Scientist: How does a small protein grip a site where greasy side chains lie among charged ones, beside a strand whose backbone needs hydrogen-bond partners? The target is a Pseudomonas Lrp/AsnC family leucine-responsive transcriptional regulator.

Its sequence: MSGLDSIDQKILQILTADARTSISEIARRVHKSRTAVESRIERMEAQGTILGYTVRCAADSHCGPGHTSFMQFVNNGTDVCSQVWDSIKDHPGVLEAYSLFGNVDMLVRYDHVTIGNVVDFKETVLATGLVRSVVIMPVLRHWQHQ

The starting minibinder: DSDGIIVIDLDDDGDYDEAELILDFLRLLLSAYDNDIEFTVRIDNDNKLRITFDDADDAKIYKELLDDYLEEVKKRR

Structure prediction before any mutation:
């Protein structure tokens, strides 16, 4: 698809603020029929403009594995971040990764149940030969704007 | 522990269990003392858990409290 028009962008803004906004309310706000809004949303989902929907759970709920750590990678060589990402992207604990400019090549956010989980993952990463150093920084507190 | 650093080797499964307790202690400490304590925690590439305090006197105090916490938790098993 060639891109998003202004109505698509308004729909995305509404859903980003509150994904539970009803189709009827979205339609009213963008001045379109319910059917037109539904069709636009379905197209954006099919095209990958909308990747999905999720919930945010309180820290003491049972919605997630319980703990998060950030991991700093120093890679073996230049320009290998894509290869590292390809090697880890399907691992269930990996939430996101960033390629960085500086002394650390990648920052990876990793969800785990135990310390053993994250140390085992570190050893898996080192075993690829693509990364020569992994430092794990357990999250102790987390603040989040709504 | 020189310069306000506490180091724990993570050599086997028993060390992982202790590391979990230490992290729980640190979370409790932060909850109780409302940002009055500054430290960092990491597991380095050599599989050592390092807790670094800005103040070496704090490191001594909290090492003793940590040891007491670990002893109390072990008694409940």
């Amino acid at each position: 698809m060639s891109g998003l028009d202004s109505i698509d962008q308004k729909i995305l803004q509404i859903l980003t603020a509150d994904a539970r906004t009803s189709i009827s309310e979205i339609a009213r706000r963008v001045h379109k029929s319910r059917t037109a809004v539904e069709s636009r949303i379905e197209r954006m989902e099919a095209q990958g403009t909308i990747l999905g929907y999720t919930v945010r759970c309180a820290a003491d709920s049972h919605c997630g594995p319980g703990h998060t750590s950030f991991m700093q990678f120093v890679n073996n060589g230049t320009d290998v971040c894509s290869q590292v990402w390809d090697s880890i992207k399907d691992h269930p604990g990996v939430l996101e990764a960033y390629s960085l400019f500086g002394n650390v090549d990648m920052l990876v956010r990793y969800d785990h149940v135990t310390i053993g989980n994250v140390v085992d993952f570190k050893e898996t990463v080192l075993a690829t030969g693509l990364v020569r150093s992994v430092v794990i920084m357990p999250v102790l507190r987390h603040w989040q704007h709504q | 522990d020189s310069d306000g650093i506490i180091v724990i080797d993570l050599d086997d499964d028993g060390d992982y269990d202790e590391a979990e307790l230490i992290l729980d202690f640190l979370r409790l400490l932060l909850s109780a003392y409302d940002n009055d304590i500054e430290f960092t925690v990491r597991i380095d590439n050599d599989n050592k858990l390092r807790i670094t305090f800005d103040d070496a006197d704090d490191a001594k105090i909290y090492k003793e409290l940590l040891d007491d916490y670990l002893e109390e938790v072990k008694k409940r098993r």

Colleague: All structures and binding effects here are model predictions, not experimental findings. The binder presents its first helix and second strand to the site. Each mutant is compared with the parent, the best design so far. Mutations are always in the binder; H67 and residues numbered above 100 belong to the target.

Scientist: What does L23A/I43V/N45S do? L23 and I43 both rest on I115, I43 pairs backbones with I136, and loop residue N45 hydrogen-bonds to K122, R132 and V134.

Colleague: It gives a large predicted loss, with no reliable placement on the target. Shrinking these side chains together may remove too much support, though their shares are unknown.

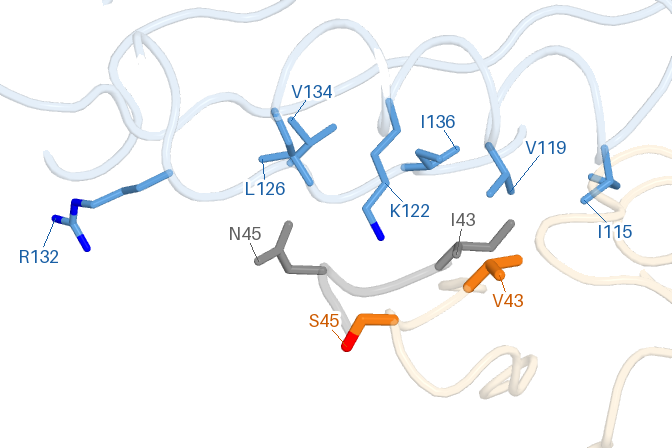
N45S and I43V on the parent's pose near I115, K122 and I136, with old side chains gray, new ones orange and target residues blue. The close-ups each come from a single predicted structure, whose polar contacts are dashed; the description keeps to bonds found in a majority of the models.

Scientist: And Y16D/L23V/V41T? On the helix, Y16 covers G116 and V119, and L23 meets I115 and P138; strand residue V41 touches L140.

Colleague: It ranks lower. The binder sits differently, and none of the new residues holds a lasting contact. Smaller or more polar groups probably suit these nonpolar surfaces poorly.

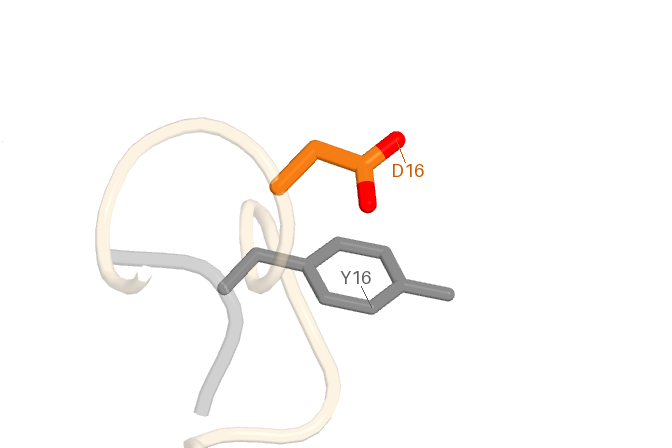
Y16D, with the parent laid onto the new pose and no target residue near enough to draw.

Scientist: What about A19T/N45L? Helix residue A19 lies against I115, and N45 bonds to the backbone of R132 and V134.

Colleague: The predicted effect is negative. T19 still meets I115. L45 keeps the backbone bond to K122 and reaches L126, but drops the bonds to R132 and V134, plausibly because leucine has no amide. Binder N47 also loses E123.

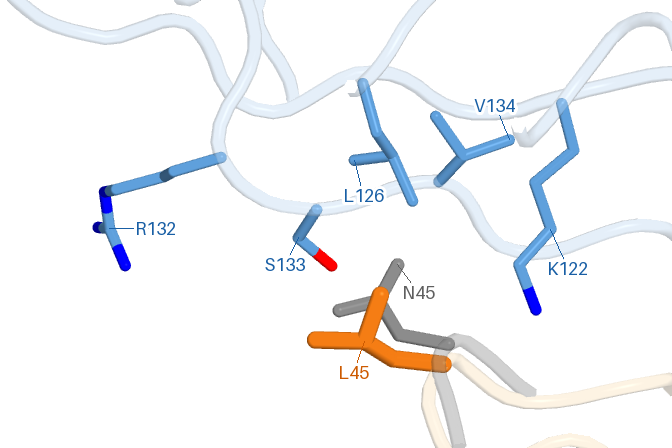
N45L beside K122, L126, R132 and V134.

Scientist: In Y16V/R42I/D44W, Y16 starts on G116 and V119, strand residue R42 on V135, and D44 bonds to K122 through its backbone. How does it fare?

Colleague: It is a much poorer predicted binder. No dependable pose emerges, so contacts cannot identify the cause.

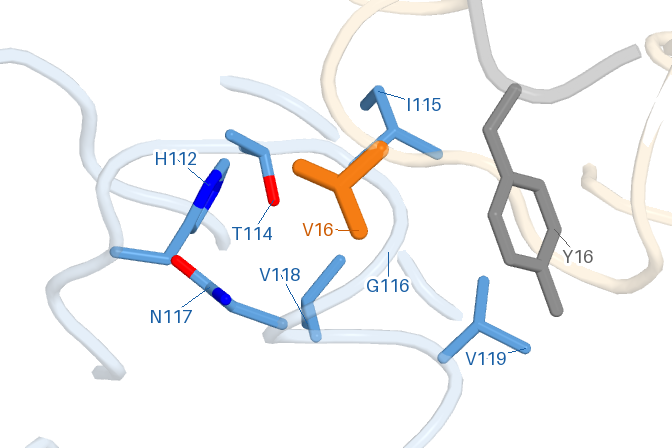
Y16V on the parent's pose near I115, G116 and V119.

Scientist: Y16I/N35E replaces that same tyrosine, along with a loop residue that grazes R141. What happens?

Colleague: The ranking is essentially unchanged, and the parent stays. I16 only brushes G116, and E35 merely grazes R141. Binder V41 picks up P138 while A19 loses I115. The aromatic ring appears dispensable in this combination.

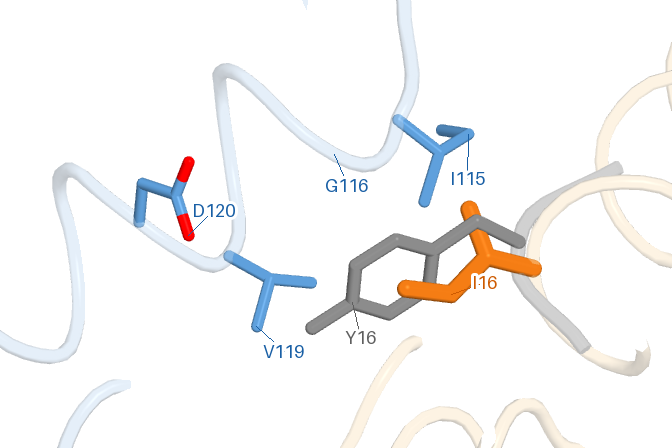
Y16I near G116 and V119.

Scientist: And R42F/N45Y/D46Q? R42 lies on V135, N45 bonds to K122, R132 and V134, and its loop neighbor D46 skims K122.

Colleague: That is predicted to weaken binding greatly, leaving no trustworthy pose. Tyrosine may be too bulky for the space asparagine occupies, but the other mutations could contribute.

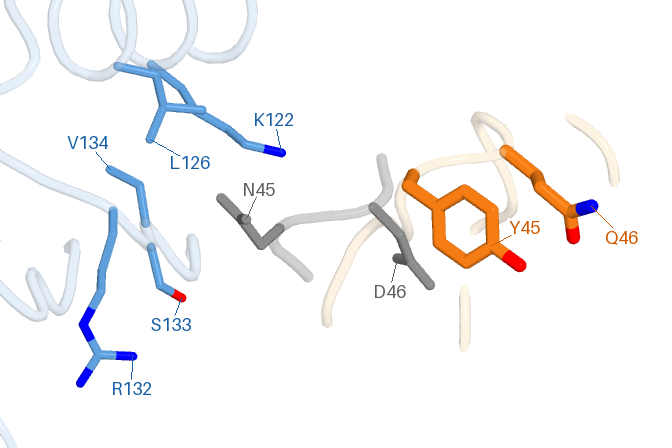
N45Y and D46Q on the parent's pose near K122, R132 and V134.

Scientist: What of A19G/R27K/F39E? A19 touches I115, helix residue R27 bonds to the V139 backbone, and both R27 and strand residue F39 lean on L140.

Colleague: It is a predicted loss. G19 and E39 hardly reach their partners, and K27 bonds to H67 instead. Among other shifts, binder L26 gains L140 and E20 bonds to H67, but I43 loses I115. Thinner coverage of I115 may matter, as may glycine's tendency to loosen helices.

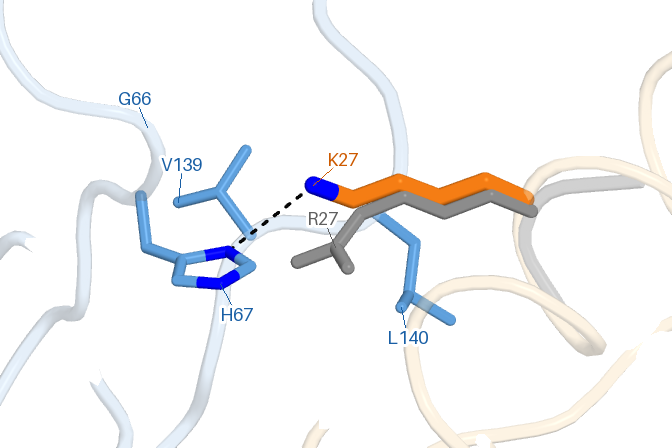
R27K among H67, V139 and L140.

Scientist: How about E20R/L30M/N45D? On the helix, E20 touches T114 and bonds to the I115 backbone, and L30 meets L140 and R141. N45 has its bonds to K122, R132 and V134.

Colleague: This mutant ranks lower. M30 keeps its contacts, and D45 trades the R132 bond for one to S133. R20 scarcely reaches I115, and binder I43 loses that residue. Arginine probably cannot replace a carboxylate accepting a bond from the backbone NH.

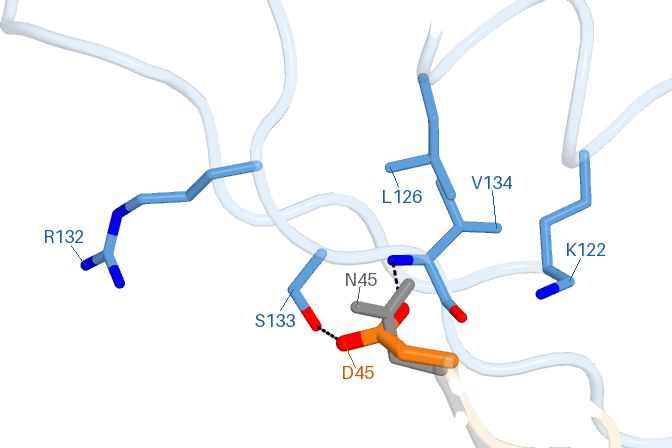
N45D beside K122, R132, S133 and V134.

Scientist: E20D/K74L shortens the acid at T114 and I115, and changes a second-helix lysine with no lasting target contact. What follows?

Colleague: A predicted gain, and this becomes the parent. D20 keeps the same contacts, while L74 stays off the target. A shorter acid might hold the bond with less flexibility, or leucine might stabilize the helix; the contacts cannot decide.

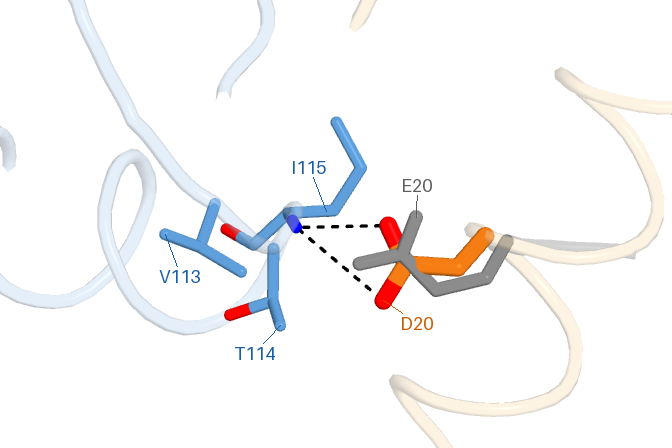
E20D beside V113, T114 and I115.

Scientist: From there, what does D20N/R42L/I43Y do? D20 bonds to I115, R42 lies on V135, and I43 nestles against I115 and I136.

Colleague: The predicted effect is strongly negative, and the binder finds no convincing position. Tyrosine could crowd the strand pairing, and neutralizing D20 could weaken its bond, but neither is isolated.

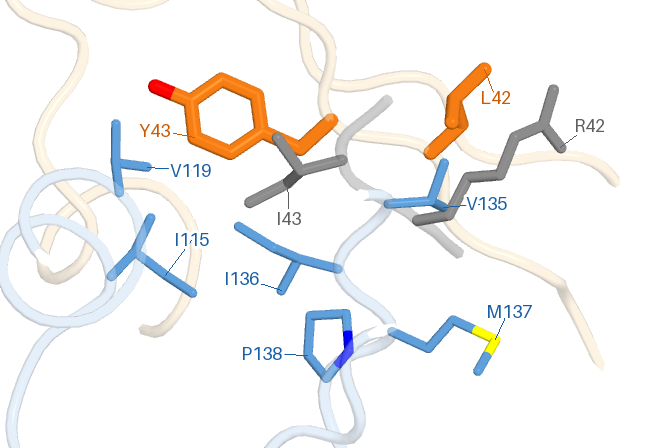
I43Y and R42L on the parent's pose near I115, V135 and I136.

Scientist: And L23M/F39M/N47D? L23 touches I115 and P138, F39 touches L140, and third-strand N47 bonds to K122 and E123.

Colleague: It ranks about level, so it is not kept. Both methionines preserve the packing, with M23 also reaching L140, which binder R27 stops touching. D47 forms a salt bridge with K122 but sits near the negative E123, so attraction and repulsion may cancel.

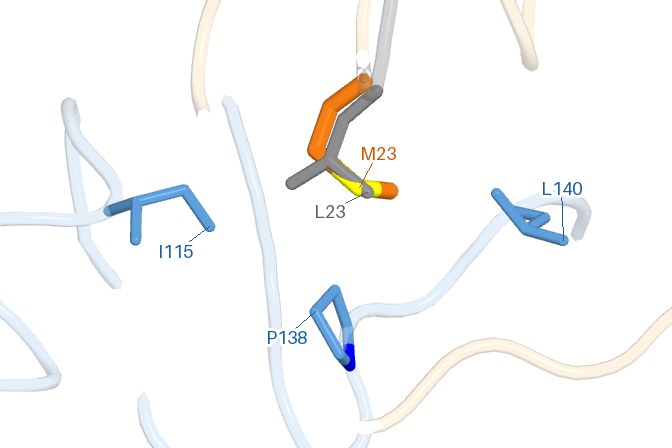
L23M against I115, P138 and L140.

Scientist: What about I22T/N35P? Helix residue I22 has no persistent target contact, and N35 only brushes W143.

Colleague: It ranks far lower, and the pose changes. Neither new residue engages the target. Threonine might weaken the binder's core, or proline might distort the loop.

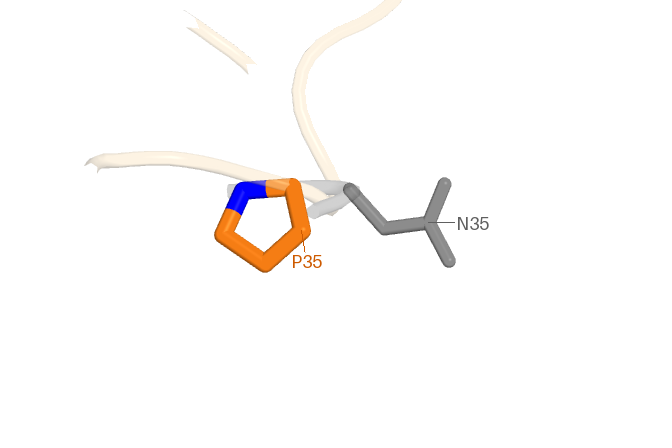
N35P, with the parent laid onto the new pose and no target residue within drawing range.

Scientist: In Y33K/R42M/R50I, R42 rests on V135, while Y33 on the first helix and R50 on the third strand lack stable target contacts. The result?

Colleague: A better predicted binder, which takes over as parent. M42 still rests on V135, and K33 and I50 remain clear of the target. Methionine may suit valine better than a charged group does. However, the mutants with isoleucine, phenylalanine or leucine here rank far lower, and all carry other mutations, so hydrophobicity alone cannot take the credit.

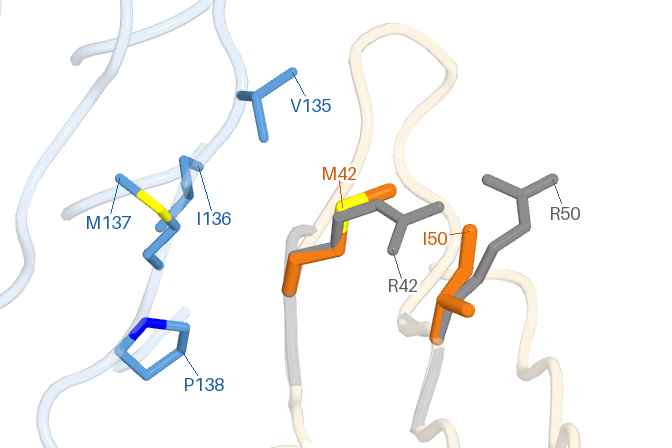
R42M and R50I, shown with target residues V135 through P138.

Scientist: D1G/N35P/L65E alters the amino terminus, the loop and the second helix, none in steady contact with the target here. What does that do?

Colleague: It is predicted to weaken binding sharply. The new residues also stay off the target, though binder N45 loses its R132 bond. Charge at position 65 could disturb the fold. Proline at 35 again accompanies a large loss, making it a suspect without proving the case.

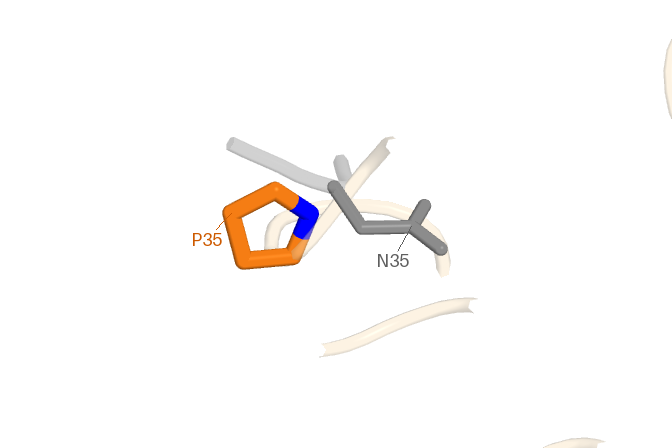
N35P, with the parent laid onto this mutant's pose and no target residue close enough to show.

Scientist: And D3P/F39V/L49M? F39 lies on L140; D3 near the terminus and L49 on the third strand have no regular target partner.

Colleague: It ranks higher and becomes the parent. V39 hardly touches L140, and P3 and M49 make no lasting contact. Binder V41 gains P138, while N47 loses E123. The P138 contact also appears in mutants that do not improve, so the contacts leave this gain unexplained.

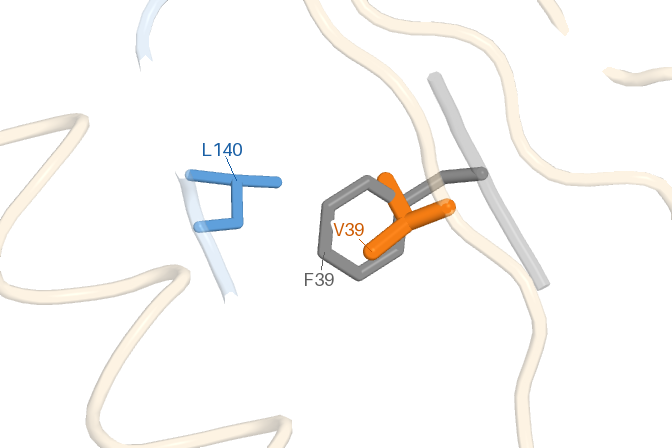
F39V near L140.

Scientist: What does D20K/L30Y/I43V do? D20 bonds to the I115 backbone, L30 covers L140 and R141, and I43 meets I115 and I136.

Colleague: It brings a large predicted loss. Y30 keeps its packing and adds a backbone bond to R141, and binder N47 regains E123. But K20 lets go of the target, V43 retains only I136, and binder A19 slips off I115. Losing so much around I115 probably outweighs the additions.

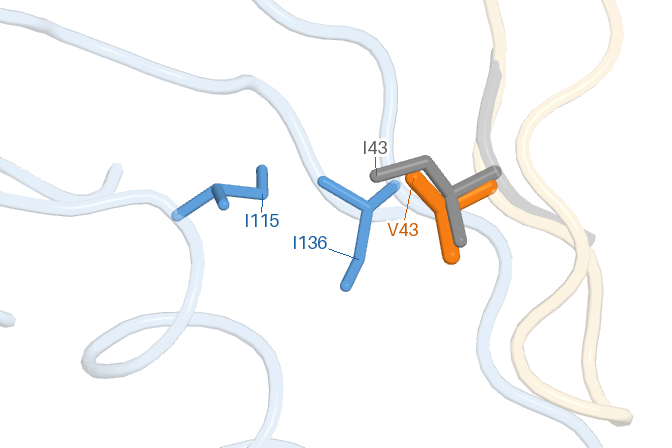
I43V beside I115 and I136.

Scientist: Which design comes out best overall?

Colleague: The one carrying E20D/K74L, Y33K/R42M/R50I and D3P/F39V/L49M. It ranks far higher than the start, with a confidently predicted interface.

Its sequence: DSPGIIVIDLDDDGDYDEADLILDFLRLLLSAKDNDIEVTVMIDNDNKMIITFDDADDAKIYKELLDDYLEEVLKRR

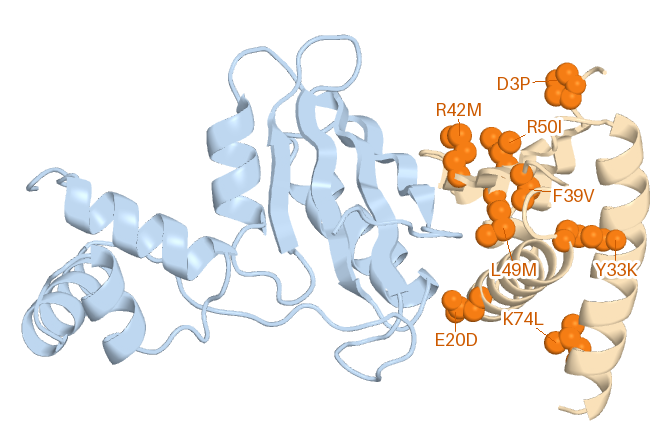
The final complex, with the target pale blue, the binder pale orange and side chains differing from the start as orange spheres.

Scientist: So what does this target want from a binder?

Colleague: The predictions favor nonpolar coverage of I115 by binder A19, L23 and I43, with I43 also pairing backbones with I136. They favor a small acid at 20 to accept the bond from the I115 backbone, and asparagine at 45, whose amide suits the backbone near V134. Binder D44, N45 and N47 hold K122.

Around P138 and L140, the best design uses nonpolar L23, L30 and V41, with R27 bonding to the V139 backbone. Y16 covers G116 and V119, and M42 lies on V135. Positions 16 and 39 seem not to need aromatic rings, and methionine appears tolerated at 23.

The predictions argue against positive charge at 20, shrinking 23, shrinking or enlarging 43, replacing N45, and proline at 35. Each warning rests on combined mutations, so none is established for a position alone.